Minibinder design against a T9SS type A sorting domain-containing protein

The target was a T9SS type A sorting domain-containing protein from Ignavibacteria, possibly a single domain of it.

Target sequence: MVGGDGMVFTTDGGSNWKLISVPGTGDILGITSVLNNWWFVRGSSIYQSTDDGSSWSMVHTAPSGTYNHLVSGNTNLWAVRSDGGISFYDYTAGIEDETRNTIPESFSISQNYPNPFNPTSKIKYQIPELSFVTLKVYDVLGNEVATLVNEEKPTGTNEVEFNAEGLPSGIYFYQLKAGSFSETKKMILLK

Starting binder sequence: SPPPVFLDFYLPSGKSDEELKATIKKEISKFFKKYRKKLKKSIFEAYFTDKDGKLKIFEIEIIN

Computed backbone of the complex, before any changes:
């Protein structure tokens, strides 16, 4: 993306570009992406798009000064203000713990959070129908090192904590099985 | 879905790089404690503009 009064935008690696109109006035002084979200700063405001730049919302106004830099880490943003202030956001801080207030449409398992972790991490999974569920952790040699779930689960969204105290740093895999569904993800223990 | 929650803070002027790192570490730690999230990073890159308008990047290590 390129800043100014508007943006040019591509989803195909620069083969095609689309001019898009974005909210606010003044120079766009920082543009970045984090975890499928796009962000820019303009004047005293931070803007977010969750639909690849098709629409934008103003999501934060600086308490003072104007933004002159926007940078990102893996899960976070740093918006630097003209008055020596910083506005900081981490994607994971905006996630609330959810009870089962939605009905899942499919089986799924989420990436553990935090990742890397030490020594605990949380894993969310979704069960669309009553199923016998297993969630097991394996090392890189394929040895099972933990069983986190081994029971019948009703429809819902669930969360389980993995405690890796006593395990060495390294790569681990966790696998959800329920009926014919099976999915495996990787997590990184860093002590 | 709730809107993003931002932490706003100031870096004091006229401080050494070590003092600025300590301030940033303190503020970031408070932010994650408030949201009850475990931060697991060996290195956390912090970004700010100094009084001369130069972008500075600090590597900040968070230890349990």
């Amino acid at each position: 993306m390129v800043g100014g009064d508007g943006m040019v935008f591509t989803t195909d690696g620069g083969s095609n570009w689309k001019l898009i109109s974005v909210p606010g006035t003044g120079d766009i002084l920082g543009i970045t992406s984090v975890l499928n979200n796009w962000w820019f700063v303009r004047g005293s405001s931070i803007y977010q798009s969750t639909d690849d730049g098709s629409s934008w919302s103003m999501v934060h106004t600086a308490p003072s000064g104007t933004y002159n830099h926007l940078v990102s880490g893996n899960t976070n943003l740093w918006a630097v203000r003209s008055d020596g202030g910083i506005s900081f956001y981490d994607y994971t801080a905006g996630i609330e713990d959810e009870t089962r207030n939605t009905i899942p449409e499919s089986f799924s398992i989420s990436q553990n959070y935090p990742n890397p972790f030490n020594p605990t991490s949380k894993i969310k999974y979704q069960i669309p129908e009553l199923s016998f569920v297993t969630l097991k952790v394996y090392d890189v040699l394929g040895n099972e090192v933990a069983t986190l779930v081994n029971e019948e689960k009703p429809t819902g969204t669930n969360e389980v904590e993995f405690n890796a105290e006593g395990l060495p740093s390294g790569i681990y895999f966790y696998q959800l099985k329920a009926g014919s569904f099976s999915e495996t993800k990787k997590m990184i223990l860093l002590k | 879905s709730p809107p993003p929650v931002f932490l706003d803070f100031y870096l004091p002027s006229g401080k050494s790089d070590e003092e600025l790192k300590a301030t940033i570490k303190k503020e970031i730690s408070k932010f994650f404690k408030k949201y009850r999230k475990k931060l697991k990073k060996s290195i956390f890159e912090a970004y700010f503009t100094d009084k001369d308008g130069k972008l500075k990047i600090f590597e900040i290590e968070i230890i349990n």

All structures and binding effects described here were predicted by computation, and none was measured in a laboratory.

The first candidate changed the binder's Pro2 to Glu and Phe32 to Leu. Pro2, in a loop, had no lasting target contact, while the helix residue Phe32 lay against the target's Phe88 and Asp90. Predicted binding was essentially unchanged, and neither edit was kept. In a shifted pose, Glu2 stayed free and Leu32 reached only Asp90, suggesting that the aromatic ring was dispensable.

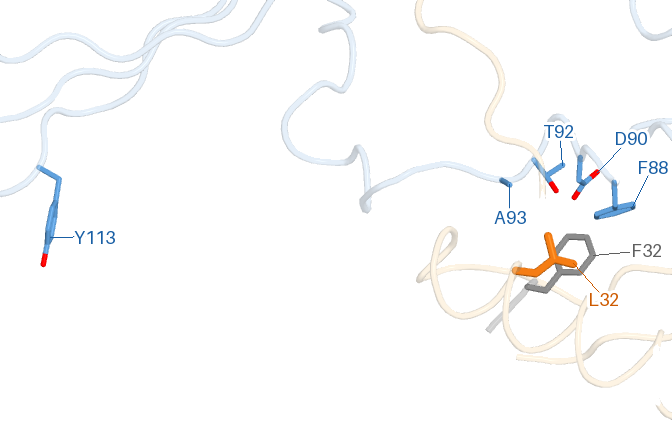
Phe32 to Leu near the target's Phe88 and Asp90, with the old side chain gray, the new one orange and target residues blue. These views use one predicted model apiece and draw its polar contacts as dashes; only those that persist from model to model count as bonds in the text.

The next candidate combined Tyr35 to Gln, Phe48 to Tyr, Leu55 to Ser and Asn64 to Val. On the target, Tyr35 had touched Ala93, Phe48 had grazed Val80 and Ile86, and Leu55 had met His69; Asn64 had no regular partner. The candidate came out about level in the prediction and was not adopted. Its pose was uncertain, so the tie was weak evidence that these edits were harmless.

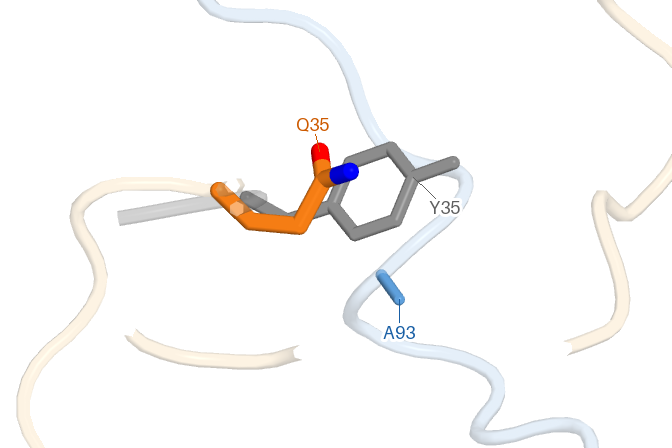
Tyr35 to Gln beside the target's Ala93, overlaid on the earlier pose.

Tyr10 to Lys altered the binder's first strand, where the tyrosine had hydrogen-bonded to the target's Ser64 and rested on Asp83 and Gly85. Predicted binding was stronger, and this became the best design so far. Lys10 formed a salt bridge with Asp83. Pairing a positive charge with that acidic loop residue probably outweighed the lost hydrogen bond.

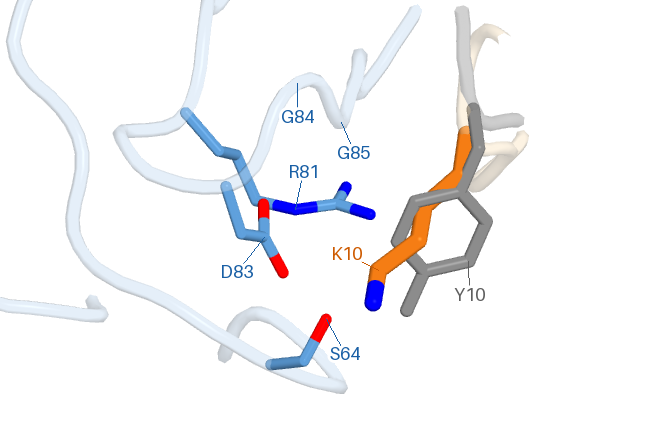
Tyr10 to Lys with the target's Ser64, Asp83 and Gly85.

Phe9 to Gln, Lys10 to Arg, Lys40 to Glu and Ala46 to Leu were tried together. Phe9 had lain on the target's Ile86, with backbone bonds to it and Arg81. Lys10 had paired with Asp83, Lys40 had brushed Glu105, and Ala46 had sat against Trp78. The candidate was far inferior by the score and had no reliable pose. Lost hydrophobic packing at position 9 or crowding at 46 could have been responsible, but neither was tested alone.

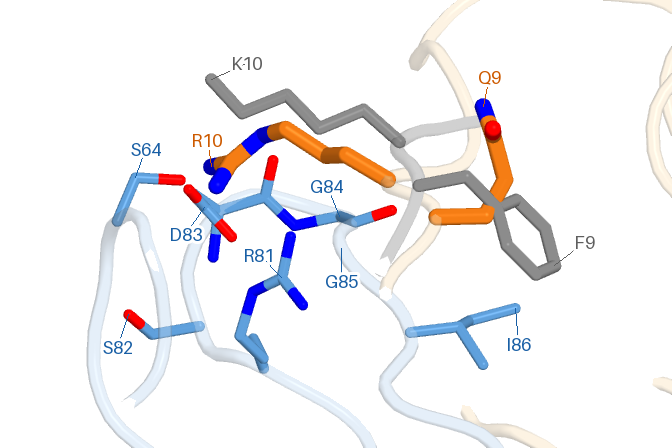
Lys10 to Arg and Phe9 to Gln near the target's Asp83 and Ile86, overlaid on the earlier pose.

Lys37 to Gly removed a loop side chain that had no persistent target contact in the best design so far. The prediction showed no real difference, and the lysine stayed. Gly37 found no partner either, consistent with a position that contributed little.

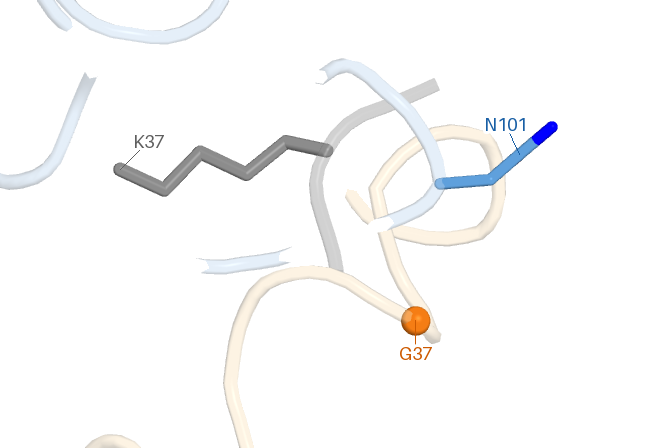
Lys37 to Gly near the target's Asn101, with the old binder overlaid on the new pose.

Another candidate carried Lys37 to Met, Glu45 to Lys, Phe48 to Tyr and Leu55 to Pro. Lys37 had been free, Glu45 had bonded through its backbone to the target's Trp78, Phe48 had skimmed Val80 and Ile86, and Leu55 had touched His69. Predicted binding was reduced, and the pose could not be placed with confidence. Proline lacks the backbone NH used in strand pairing and may have disturbed the third strand, though the other edits could also have mattered.

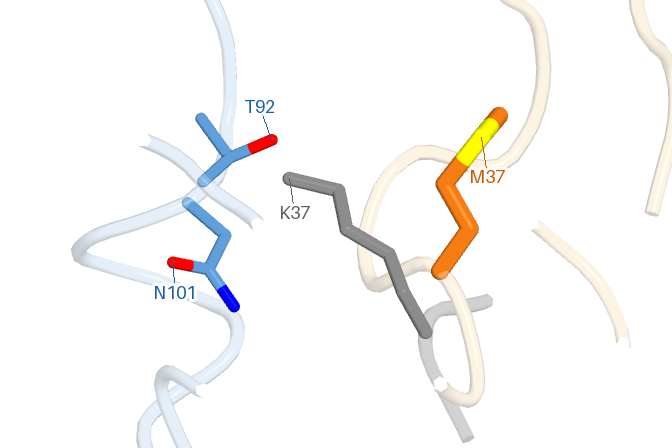
Lys37 to Met near the target's Thr92 and Asn101, overlaid on the earlier pose.

Lys10 to Leu came with Phe31 to Asn, Tyr47 to Leu and Thr49 to Leu. Lys10 had paired with the target's Asp83, Phe31 had covered Phe88 and Ala93, and Tyr47 had lain on Val71 and Trp78. Thr49 had only just reached Asn68, His69 and Val80. This set came out behind in the prediction. In a shifted pose, Leu10 made no salt bridge, Asn31 lost contact, and Leu47 kept only Val71. Leu49 gained packing on His69, apparently too little to offset those losses.

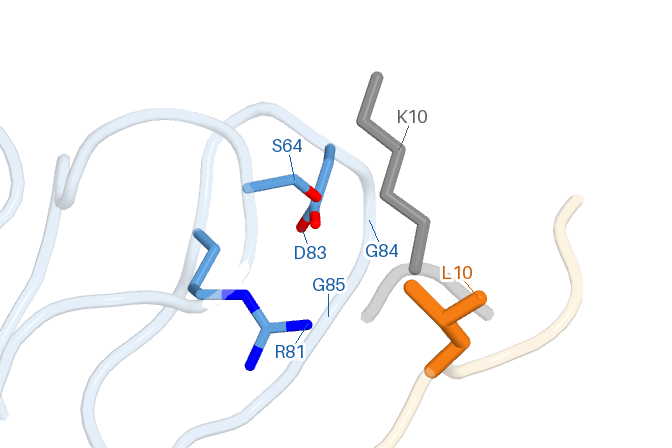
Lys10 to Leu beside the target's Arg81, Asp83 and Gly85.

Leu11 to Phe was paired with Phe31 to Met. Leu11, just past the first strand, had touched the target's Ile86 and shared a backbone bond with Gly84, while Phe31 had rested on Phe88 and Ala93. Predicted binding was much weaker, with no dependable pose. A bulkier residue at 11 or the loss of the flat ring at 31 might have spoiled the fit.

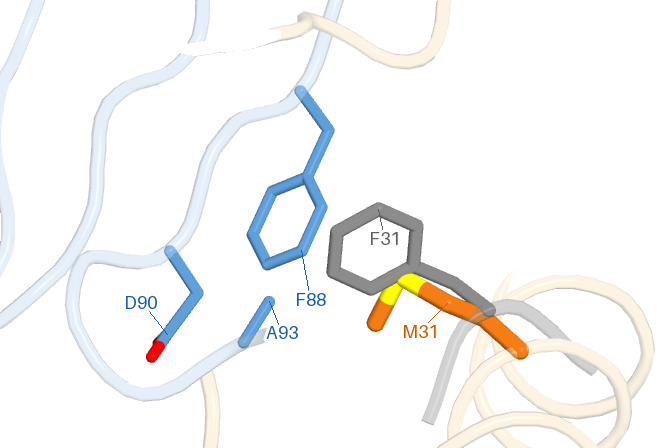
Phe31 to Met near the target's Phe88 and Ala93, overlaid on the earlier pose.

Phe44 to Leu and Thr49 to Glu both fell in the second strand. Phe44 had by now only marginal contact with the target's Asn76 and Asp90, as had Thr49 with Asn68, His69 and Val80. The pair was superior by the score and joined Lys10 in the best design so far. Leu44 settled on Phe88, and Glu49 hydrogen-bonded to Asn68 and His69, plausibly because its longer side chain could reach those polar groups. The binder's Arg36 also gained a salt bridge to the target's Asp90, which Phe32 stopped touching. Neither edit could be credited separately.

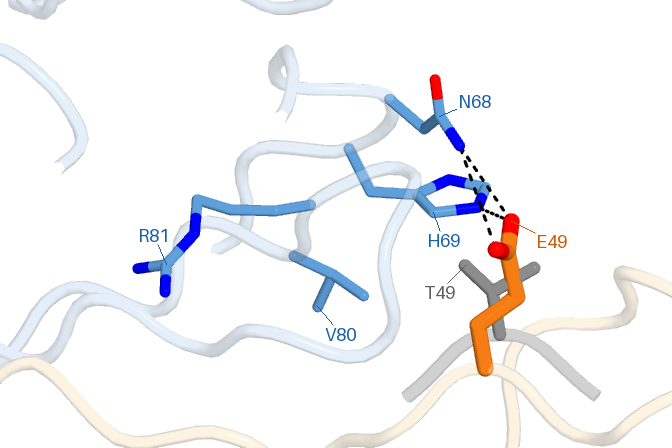
Thr49 to Glu with the target's Asn68, His69 and Val80.

Ile28 to Ala shortened a helix side chain that had nestled against the target's Trp78 and Phe88. This edit was expected to reduce affinity sharply. No trustworthy pose emerged, but alanine was probably too small to fill the hydrophobic space beside the two rings.

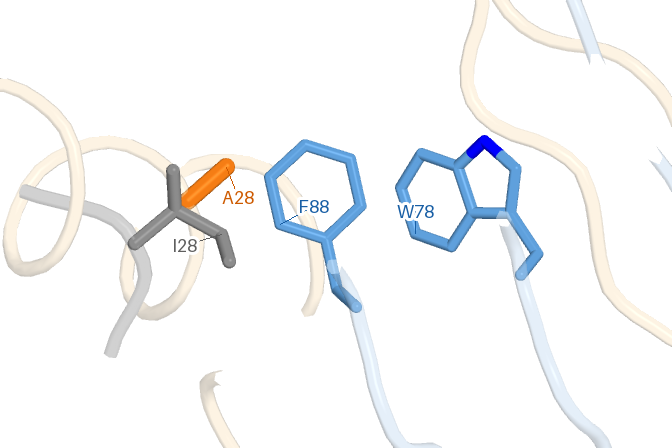
Ile28 to Ala beside the target's Trp78 and Phe88.

Val5 to Ile and Ser13 to Pro changed two loop positions. Val5 had grazed the target's Phe88 and Tyr89, and Ser13 had no stable contact. Predicted binding stayed about the same, and the edits were set aside. Ile5 was as peripheral as valine and Pro13 remained free, which fitted the result. Elsewhere, Phe32 regained the target's Asp90, while the Arg36 salt bridge and Leu44 packing disappeared.

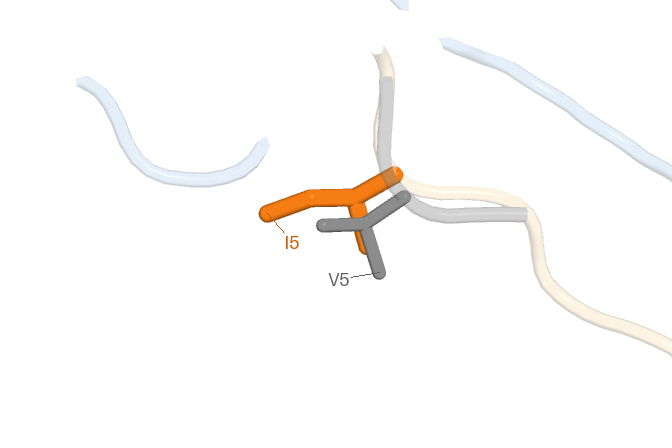
Val5 to Ile, with no target residue near enough to draw.

Glu45 to Leu replaced a second-strand residue whose backbone had hydrogen-bonded to the target's Trp78. The candidate was inferior by the score. Leu45 kept that bond, and Phe32 again touched the target's Asp90, so the contacts did not explain the decline.

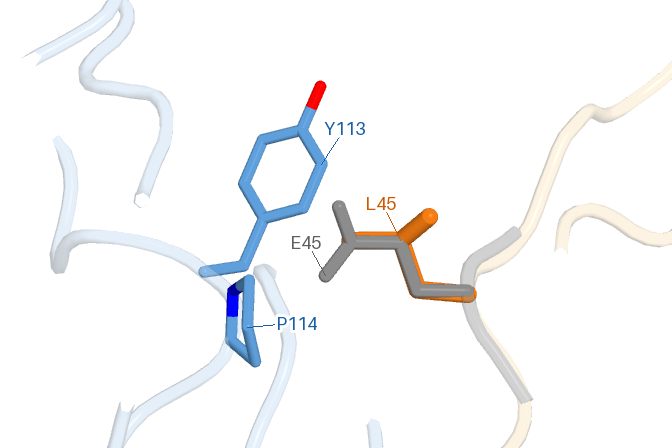
Glu45 to Leu near the target's Tyr113 and Pro114, with the old binder overlaid on the new pose.

Phe32 to Tyr, Tyr35 to Gln, Leu39 to Lys and Phe44's replacement, Leu44, to Gly made up the next candidate. Phe32 and Leu44 had both touched the target's Phe88, Tyr35 had met Ala93, and Leu39 had brushed Glu96. Predicted binding was weaker. Tyr32 added a hydrogen bond to Asp90 and Gln35 kept Ala93, but Lys39 and Gly44 had no steady partners. The binder's Arg36 also lost its bonds to the target's Asp90 and Thr92. Those losses, perhaps with a strand loosened by glycine, may have outweighed the new bond.

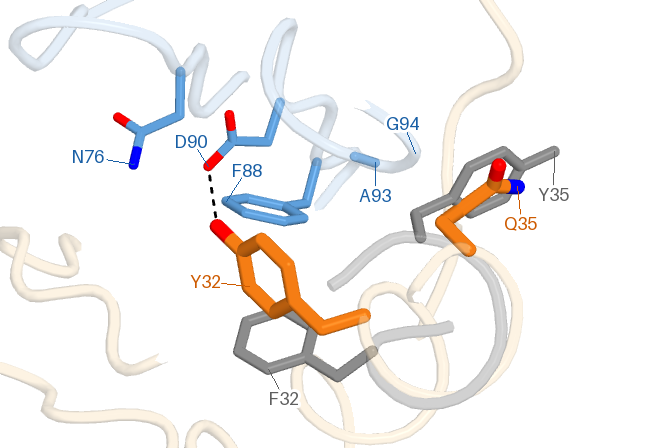
Phe32 to Tyr and Tyr35 to Gln near the target's Phe88, Asp90 and Ala93.

Asp8 to Leu changed a first-strand residue that had hydrogen-bonded to the target's His60 and Ser87, touched Pro63 and formed a salt bridge with Arg81. It came out far behind in the prediction, without a well-defined pose. Leucine is similar in shape but has neither charge nor hydrogen-bond acceptors, so it probably left this polar site unsatisfied.

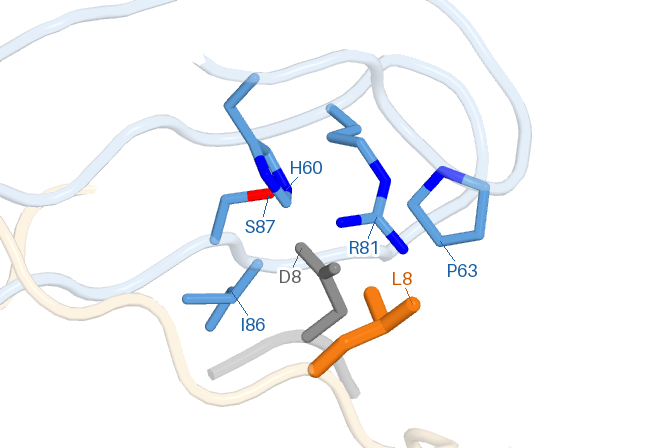
Asp8 to Leu among the target's His60, Arg81 and Ser87, overlaid on the earlier pose.

Asp8 to Met was combined with Lys10 to Tyr, Tyr35 to Val and Leu55 to Ala. The old residues had engaged, respectively, the target's polar site around Arg81, its Asp83 and Gly85, its Ala93 and its His69. Predicted binding was greatly reduced. The binder took a different pose, with Met8 on the target's Met7 and Ile28 and Tyr10 near its N-terminus and Asp27, while Val35 and Ala55 were out of contact. Removing both first-strand salt bridges may have unseated it, although the edits were not separated.

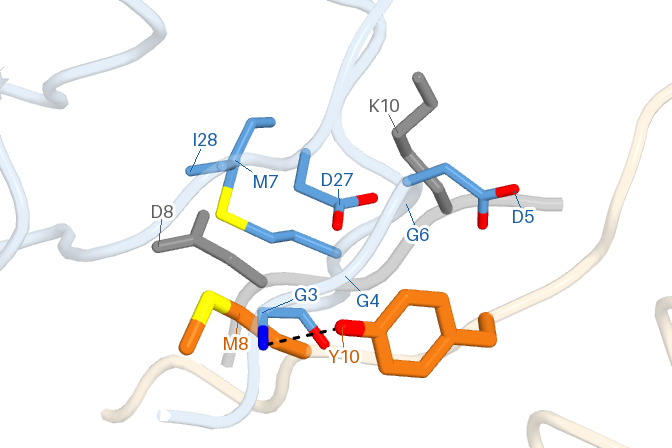
Asp8 to Met and Lys10 to Tyr near the target's Gly3, Met7, Asp27 and Ile28, with the old binder overlaid on the new pose.

Asp8 to His put a polar ring in place of the carboxylate that had bonded to the target's His60, Arg81 and Ser87. The result was far inferior by the score, and its pose was unresolved. Together with leucine and methionine, this suggested that the site needed a compact, negatively charged group and that polarity alone was insufficient.

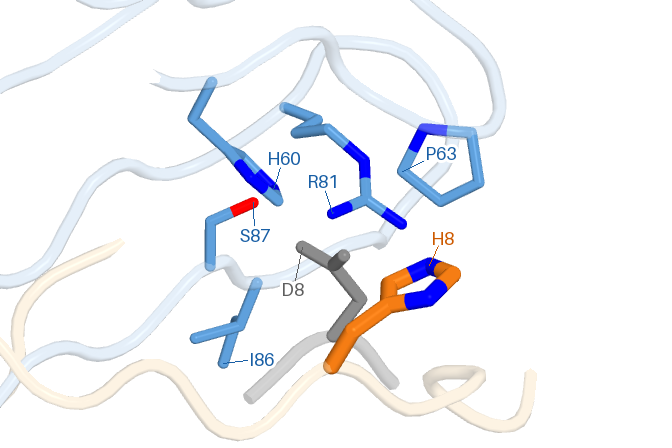
Asp8 to His among the target's His60, Arg81 and Ser87, overlaid on the earlier pose.

Val5 to Ile and Phe32 to Leu returned alongside Leu20 to Lys and Lys38 to Asn. Val5 had skimmed the target's Phe88 and Tyr89, Phe32 had touched Phe88, and Leu20 had been free. The loop residue Lys38 had lain on Glu96 and bonded to it through the backbone. Predicted binding was greatly improved, making this the best design so far.

Asn38 hydrogen-bonded to the backbone of the target's Arg100 and Asn101, Ile5 made a backbone bond with Ala93, and Leu32 met Phe88 and Asp90. Lys20 stayed free. The binder's Pro2 gained the target's Ile95 and Glu96, and a backbone bond from Tyr35 to Thr92 appeared as Arg36's bond to it vanished. A fuller grip on this stretch of the target probably helped. Ile5 and Leu32 had each appeared in neutral candidates, which made Asn38 a plausible contributor, though it was never isolated.

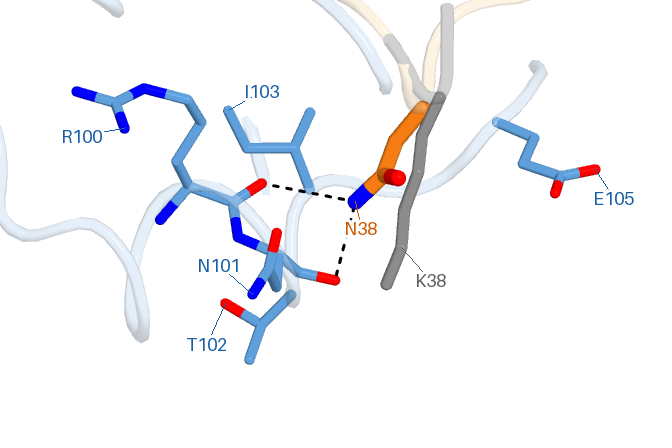
Lys38 to Asn beside the target's Arg100 and Asn101, with the old binder overlaid on the new pose.

Phe6 to Gln replaced a ring just before the first strand that had been surrounded by the target's Trp39, Ile46, His60, Leu77, Ser87, Phe88 and Tyr89. The edit was expected to reduce affinity. In a shifted pose, Gln6 bonded to the backbone of Phe88 and Asp90 and kept its packing only on Tyr89, while Ile5 lost its bond to Ala93. The new hydrogen bonds seemingly could not compensate for vacating a largely hydrophobic pocket.

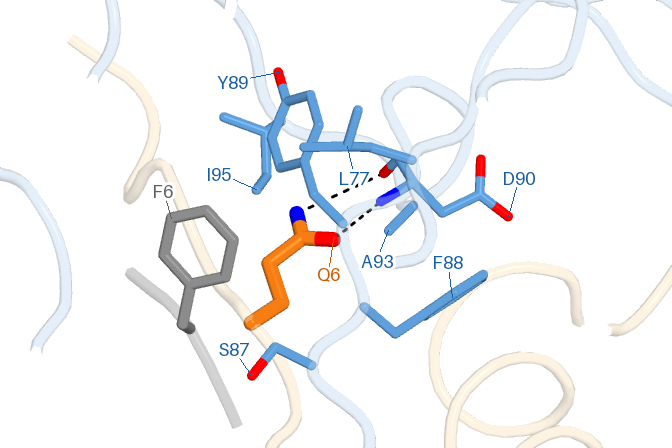
Phe6 to Gln near the target's Leu77, Phe88, Tyr89 and Asp90.

The best design overall carried Val5 to Ile, Tyr10 to Lys, Leu20 to Lys, Phe32 to Leu, Lys38 to Asn, Phe44 to Leu and Thr49 to Glu. It came out far ahead of the starting binder in the prediction, with a confidently modelled interface.

Final binder sequence: SPPPIFLDFKLPSGKSDEEKKATIKKEISKFLKKYRKNLKKSILEAYFEDKDGKLKIFEIEIIN

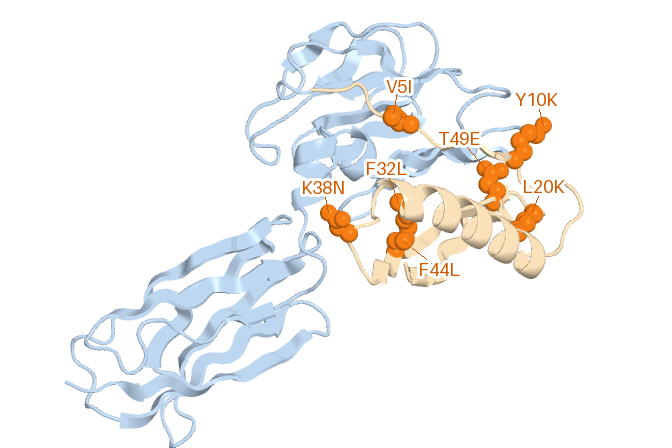
The final complex, with the target pale blue, the binder pale orange and side chains that differ from the start as orange spheres.

The predictions favored a binder whose first strand paired with the target's backbone at Ile86 and Phe88. Along that edge, they favored an aromatic ring at binder position 6 for the pocket by Trp39 and Tyr89, aspartate at 8 for His60, Arg81 and Ser87, and lysine at 10 for Asp83. The target's Trp78 and Phe88 called for hydrophobic cover, supported most directly for the binder's Ile28 and supplied also by Phe31, Leu32, Leu44 and Tyr47. With less certainty, since they arrived with other edits, the predictions favored glutamate at 49 for the target's His69 and asparagine at 38 for the backbone of Arg100 and Asn101. The clearest things to avoid were removing the charge at 8, shrinking 28 to alanine, swapping the ring at 6 for a polar side chain and, for reasons the contacts left unclear, placing leucine at 45.